# Substitutions in a minibinder against a Selenomonadaceae HicB family protein

The target is a HicB family protein from Selenomonadaceae.

Target sequence: MTTKLMYPAVFHSEINGGYSVDFPDLLGCVTEGDTLSEAIDMAEDALGIYLYSLKKDRETYPEPSNPTDIKAEGRFFVVLIEYDEMAYVRMK

Starting binder sequence: SKSGKIYVFYDPENEDAKEFLKELGITEKEDQKESKKAFEKASGRKAVVFRMDENVTIADLLR

Predicted complex (target, then binder):
């Protein structure tokens, strides 16, 4: 029925004005952007690529952490990044 | 591929994180409406903003 999933992504401010992004639940799923808008777009792309690769390899998706349980330090906030499997497959 | 809104969570007990929000136009005394407007302006997305000390889960938001 629903094909939408969400994973928390931790956004940190870079000293020079950009953002670095990592997904606590997805090993190696990282990206960055020069603006918040770009960083969110890049995070959506990174998540899509990561999960689609797992699906193609017939692996299960890791369980997403709840954003309120994320432990991080410094200049950060958490954004829930959405993945719509059916929409992503159609783009391919 | 396009999502409607984003959900943003910030840590009200973290001074560095609050300073970060101030750069986006959010003060420590701003309510959720002001935080929403700041994130929407910075991100270009419709946003819902929560504090990390709220009892909100992904399951709540997927309903």
């Amino acid at each position: 029925m629903t094909t939408k999933l969400m994973y928390p992504a931790v956004f940190h401010s870079e000293i020079n004005g950009g953002y670095s992004v990592d997904f606590p639940d997805l090993l190696g799923c990282v990206t960055e952007g020069d603006t918040l808008s770009e960083a969110i777009d890049m995070a959506e792309d990174a998540l899509g690529i990561y999960l689609y690769s797992l699906k193609k390899d017939r692996e299960t998706y890791p369980e997403p952490s709840n954003p309120t349980d994320i432990k991080a330090e410094g200049r950060f906030f958490v954004v829930l990044i959405e993945y719509d499997e059916m929409a992503y497959v159609r783009m391919k | 591929s396009k999502s409607g809104k984003i959900y943003v969570f910030y840590d009200p007990e973290n001074e560095d994180a609050k300073e970060f929000l101030k750069e986006l136009g959010i003060t420590e005394k701003e309510d959720q409406k002001e935080s929403k407007k700041a994130f929407e302006k910075a991100s270009g997305r419709k946003a819902v903003v929560f504090r990390m000390d709220e009892n909100v889960t992904i399951a709540d938001l997927l309903r």

All structures and binding effects described here, however believable, are computed predictions and have not been measured.

## I to M at position 6

Changing I to M at position 6 leaves the ranking about the same. Binder I6, in the first strand, rests against target V79. The longer methionine keeps that contact and also reaches target I40, but the extra hydrophobic reach brings no evident benefit. The starting design is kept.

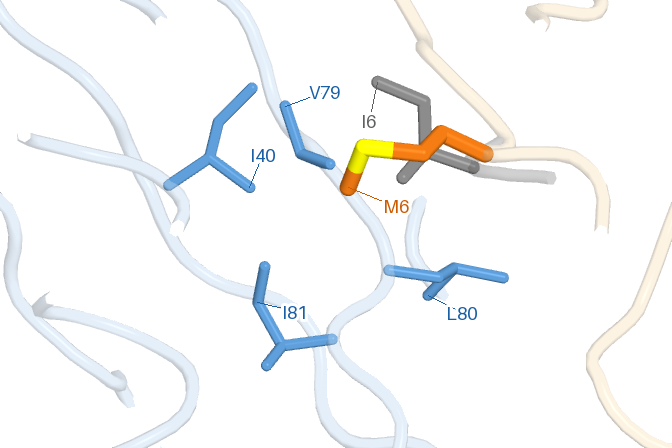
I to M at position 6, with the old side chain in gray, the new one in orange and target I40, V79, L80 and I81 in blue. Throughout, dashed lines are the polar contacts of just the one model drawn; only those that persist from model to model count as bonds in the text.

## D to K at position 16 and F to Y at position 20

With D to K at position 16 and F to Y at position 20, the variant is expected to be a much weaker binder. In the starting design's first helix, D16 lies against target G74 and R75, and F20 touches target S13, Y19, R75, F76 and F77. The variant docks differently, with K16 on target M6 and Y20 among target M6, P64, P67 and L80, hydrogen bonded to the S65 backbone. Repulsion between lysine and target R75 may be responsible, though this pair cannot show that. Neither substitution is kept.

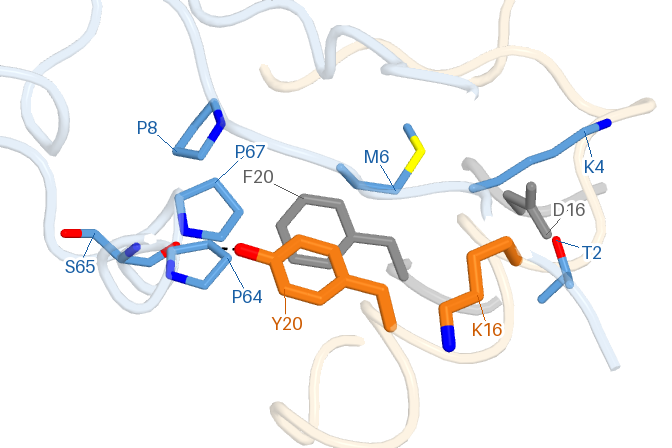
D to K at position 16 and F to Y at position 20, shown as an overlay near target M6, P64, S65 and P67.

## V to E at position 8 and F to I at position 9

The calculation strongly disfavors V to E at position 8 combined with F to I at position 9. In the binder's first strand, V8 touches target F77, while F9 covers target P67, T68 and L80 and pairs its backbone with target V78. The variant cannot be placed reliably on the target. A charge beside a hydrophobic surface and the loss of an aromatic ring are both plausible causes, and the pair is dropped.

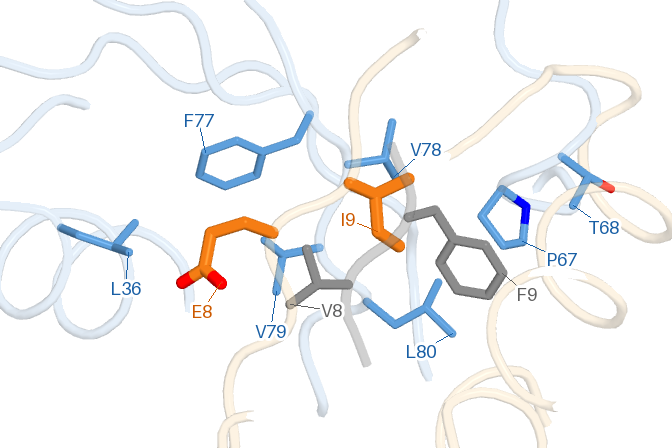
V to E at position 8 and F to I at position 9, overlaid near target P67, T68, F77, V78 and L80.

## Y to V at position 7 and F to N at position 9

The variant with Y to V at position 7 and F to N at position 9 ranks worse. Both positions keep their backbone hydrogen bonds, to target L80 and V78 respectively. However, binder V7 no longer reaches target M6, and N9 gives up the packing on target P67, T68 and L80. Binder T57 and I58 also lose contacts. Strand pairing seems to need large side chains around it, and a new salt bridge from binder K2 to target D41 does not compensate. The starting design stays.

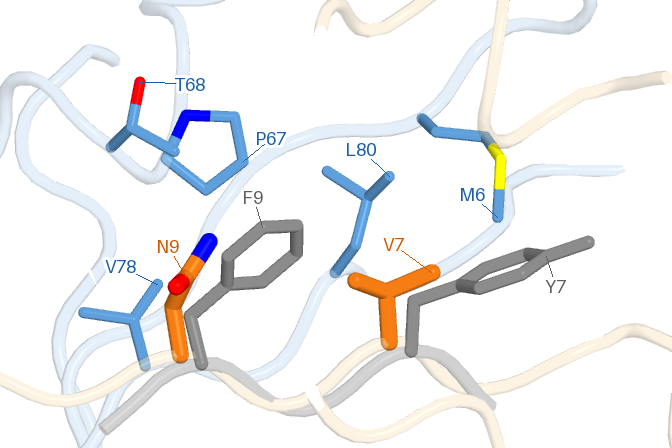
Y to V at position 7 and F to N at position 9, with target M6, P67, T68, V78 and L80.

## I to L at position 58

For I to L at position 58, the predicted effect is neutral. Either side chain, in the binder's third helix, meets target M6, P64, P67 and L80, and the backbone hydrogen bond to target N66 persists. The patch appears to accept both aliphatic shapes at this size. I58 is retained.

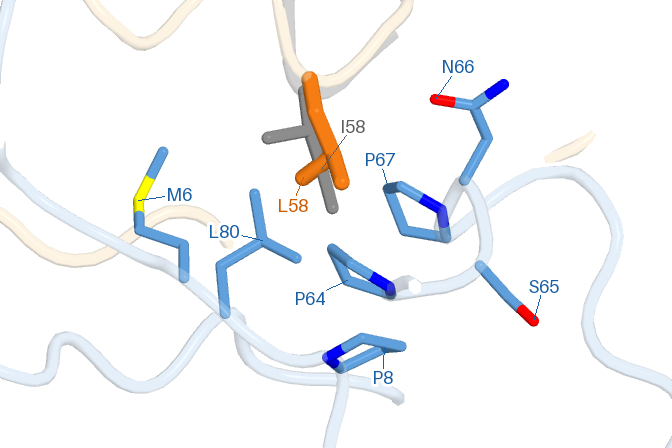
I to L at position 58, with target M6, P64, N66, P67 and L80.

## S to Y at position 3 and V to D at position 8

Substituting S to Y at position 3 and V to D at position 8 gives a variant that ranks far worse. Binder position 3, in a loop, makes no lasting contact before or after. Position 8 loses its contact with target F77, and the binder adopts another pose. This echoes the glutamate result and suggests that position 8 tolerates acids poorly, although neither acid is tested alone. Both substitutions are discarded.

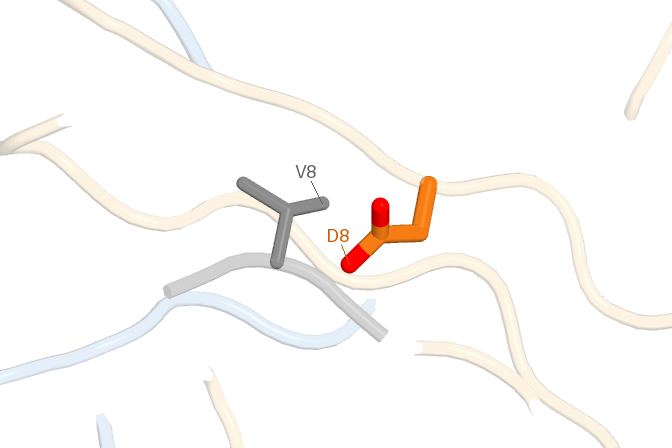
V to D at position 8 in an overlay, with no target residues drawn.

## F to W at position 9 and E to K at position 23

Together, F to W at position 9 and E to K at position 23 are favored by the calculation, making this the best design so far. Binder W9 keeps the backbone bond to target V78 and covers target P67 and L80, though no longer T68. In the first helix, K23 gives up the salt bridge that E23 makes with target R75. Binder A17 now touches target R75, and binder A42 gains a backbone bond to target S37, while binder Y7, D16 and M52 lose some packing. The broader ring may suit the proline and leucine surface, but its contribution cannot be separated from that of K23.

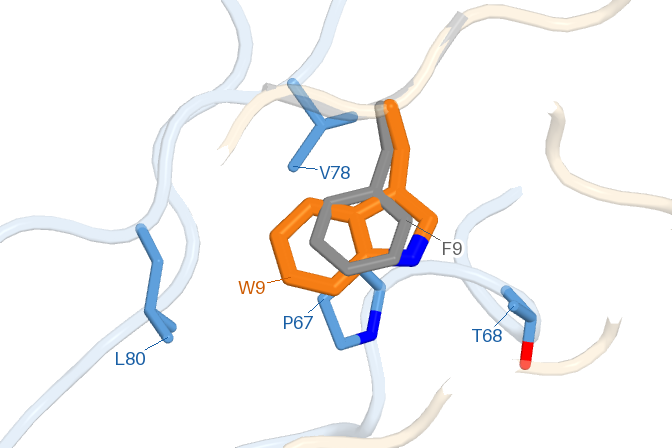
F to W at position 9, with target P67, T68, V78 and L80.

## M to V at position 52 and I to Y at position 58

The predicted effect of M to V at position 52 with I to Y at position 58 is strongly negative. Binder M52, in a loop, lies on target F76 and V78, whereas V52 only grazes target T68 in a shifted pose. Binder Y58 keeps none of the isoleucine's contacts with target P64, N66, P67 and L80. Valine may be too short, tyrosine too bulky, or both. Neither is carried forward.

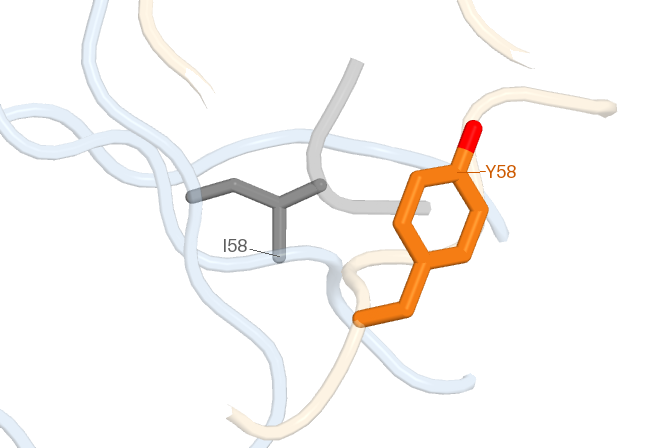
I to Y at position 58 in an overlay, with no target residues drawn.

## I to W at position 6 and L to Y at position 21

With I to W at position 6 and L to Y at position 21, the design ranks far worse. Binder I6 and first-helix L21 touch target V79 and F77 respectively. In the variant the binder shifts, putting W6 on target T68 and V78 and Y21 on target L80, and the backbone bond from binder A42 to target S37 disappears. The larger rings may not fit the earlier arrangement. The pair is set aside.

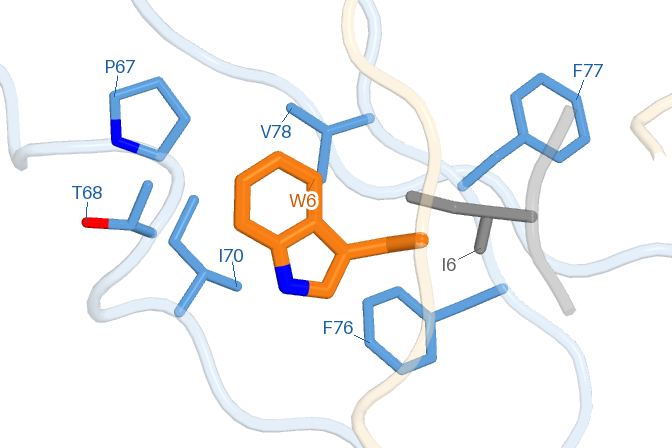
I to W at position 6, overlaid near target P67, T68, I70, F76, F77 and V78.

## D to K at position 16

On its own, D to K at position 16 is expected to give a much weaker binder. Binder D16 sits against target G74, next to R75, and with lysine there the prediction settles on no dependable complex. The likely reason is a positive charge brought close to the arginine. This substitution could therefore account for the earlier result with Y20 by itself. D16 stays.

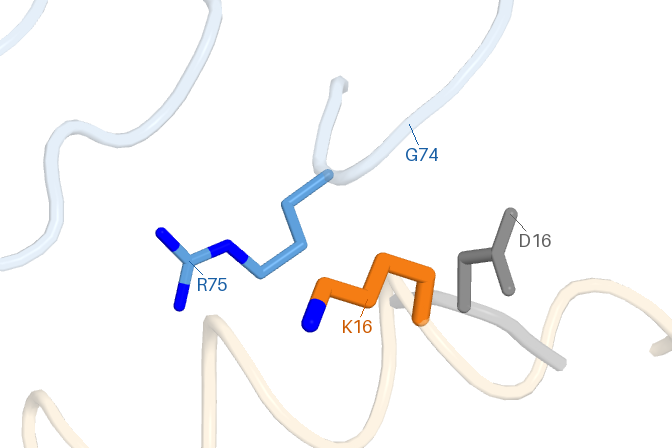
D to K at position 16, overlaid beside target G74 and R75.

## F to V at position 39 and L to Y at position 61

Combining F to V at position 39 with L to Y at position 61 is disfavored by the calculation. Binder F39, in the second helix, spans target L36 and F77, while valine only brushes L36. Binder position 61, in the third helix, trades a marginal contact with target L80 for one with target M6. The lost aromatic coverage at position 39 seems the likelier cause, and neither substitution is kept.

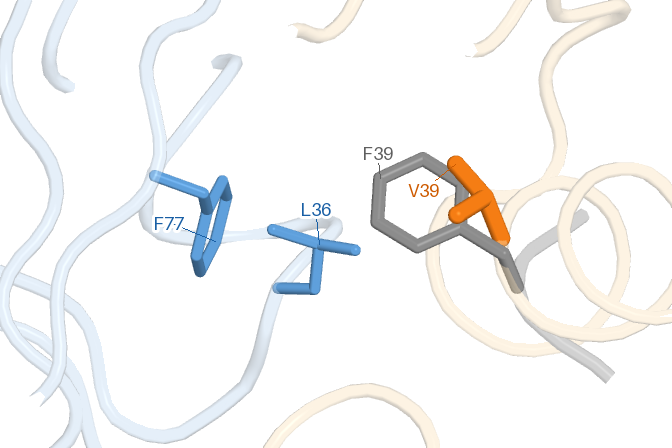
F to V at position 39, with target L36 and F77.

## A to G at position 42 and S to F at position 43

The variant carrying A to G at position 42 and S to F at position 43 ranks far worse. Both original residues, in the binder's second helix, touch target L36 and bond through their backbones to target S37. Binder G42 hardly reaches the target, while F43 spreads over target L36, I40, F77 and V79. The pose shifts, however, and binder I6, A17 and L24 lose contacts. The ring may displace the existing interface, and glycine may loosen the helix. Both are dropped.

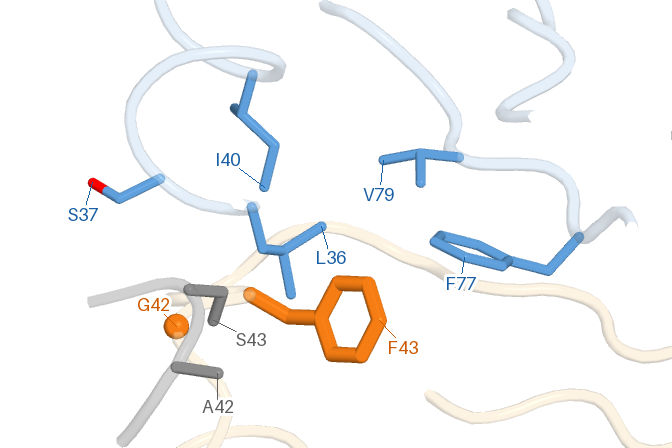
A to G at position 42 and S to F at position 43, with target L36, S37, I40, F77 and V79.

## L to I at position 21 and M to Y at position 52

For L to I at position 21 with M to Y at position 52, the predicted effect is strongly negative. Beforehand, binder L21 touches target F77 and binder M52 touches target F76 and V78. The variant's placement is too uncertain for contacts to explain the result. A beta-branched residue may suit the helix less well, or a rigid ring may fit less readily than flexible methionine. The best design so far is unchanged.

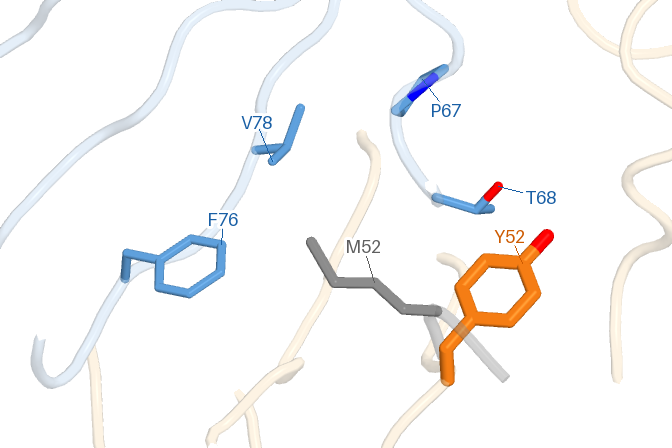
M to Y at position 52, with target P67, T68, F76 and V78.

## A to L at position 17 and F to Y at position 20

With A to L at position 17 and F to Y at position 20, the variant is expected to be a stronger binder and becomes the best design so far. In the first helix, L17 keeps the alanine's contact with target R75 and extends to target F76. Binder Y20 leaves target R75 but still meets target S13, Y19 and F77, adding a hydrogen bond to Y19. Binder L24 loses target F77, and binder A42 loses its bond to target S37. Fuller packing, the new hydrogen bond or both may outweigh those losses.

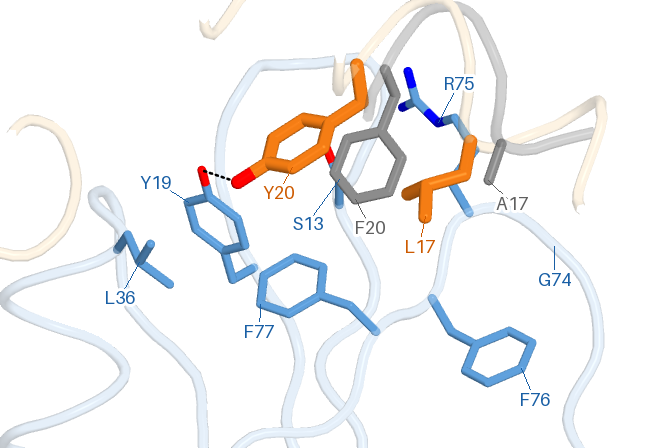
A to L at position 17 and F to Y at position 20, with target S13, Y19, R75, F76 and F77.

## D to L at position 16 and L to F at position 61

The calculation strongly disfavors D to L at position 16 paired with L to F at position 61. Binder L16 still touches target G74 and R75, and F61 settles against target M6 and L80, which L61 scarcely engages. Binder L17 loses target R75 and binder F39 loses target L36, but the contacts explain so large a drop poorly. Given the lysine result, removing the negative charge near target R75 is a reasonable suspect. Neither substitution is kept.

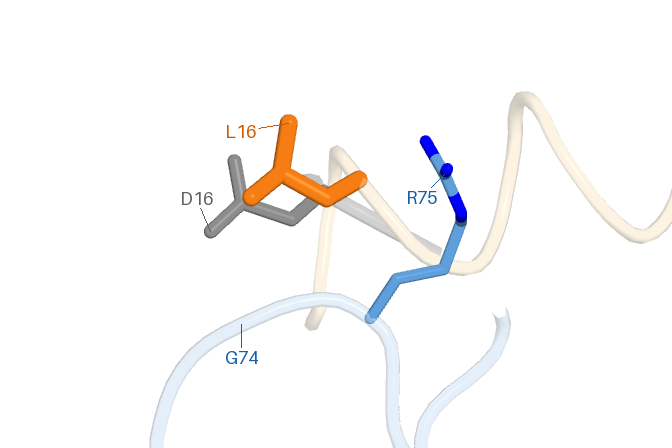
D to L at position 16, with target G74 and R75.

## D to Y at position 31

Changing D to Y at position 31 gives a variant that ranks better, and the substitution is kept. Binder D31, in the second helix, has no stable contact, whereas tyrosine reaches target F77. The binder's strand also gains packing, V8 with target F77 and V79 and W9 with target V78. Binder L17 loses target F76, and binder Y20 loses target S13 and its hydrogen bond to target Y19. The gain probably comes from enclosing target F77 more fully.

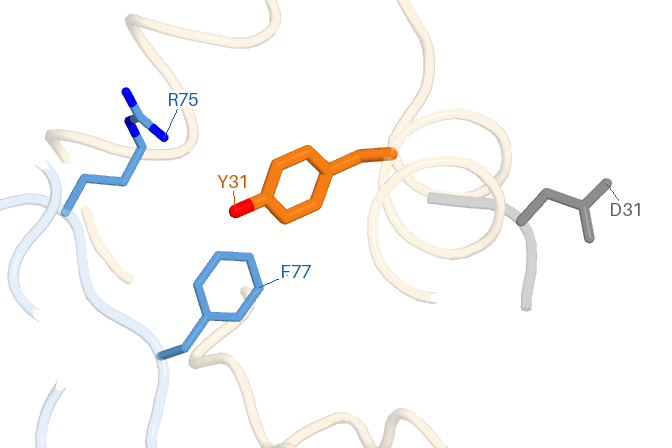
D to Y at position 31, overlaid beside target R75 and F77.

## The final design and what the target asks of a binder

The Y31 variant is the best overall, ranking far better than the start, with a confidently predicted interface. It carries F to W at position 9, A to L at position 17, F to Y at position 20, E to K at position 23 and D to Y at position 31.

Final binder sequence: SKSGKIYVWYDPENEDLKEYLKKLGITEKEYQKESKKAFEKASGRKAVVFRMDENVTIADLLR

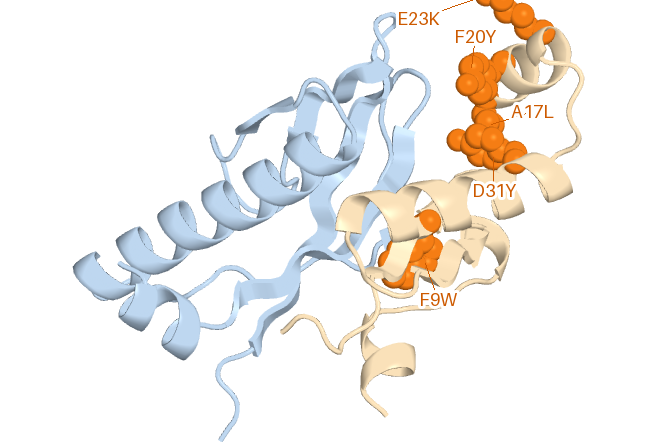
The whole final complex, with the target in pale blue, the binder in pale orange and side chains that differ from the start as orange spheres.

The predictions favor a binder strand whose positions 7 and 9 pair with the backbones of target L80 and V78 and carry aromatic side chains. They also favor a hydrophobic enclosure around target F77 and V79, supplied mainly by binder I6, V8, Y10, Y31 and F39. Of the retained substitutions, only Y31 shows its benefit in isolation.

Beside target G74 and R75, the preferred binder residues are aspartate at 16, leucine at 17 and tyrosine at 20, while the salt bridge from position 23 appears dispensable. Flexible methionine at binder position 52 suits target F76 and V78, isoleucine or leucine at 58 suits target P67 and L80, and alanine and serine at 42 and 43 suit the region around target L36 and S37.

The clearest thing to avoid is lysine at binder position 16. On the less direct evidence of paired substitutions, the predictions also discourage leucine at 16, acids at 8, smaller side chains at 7, 9 and 39, and bulky rings at 6, 21, 43, 52, 58 and 61.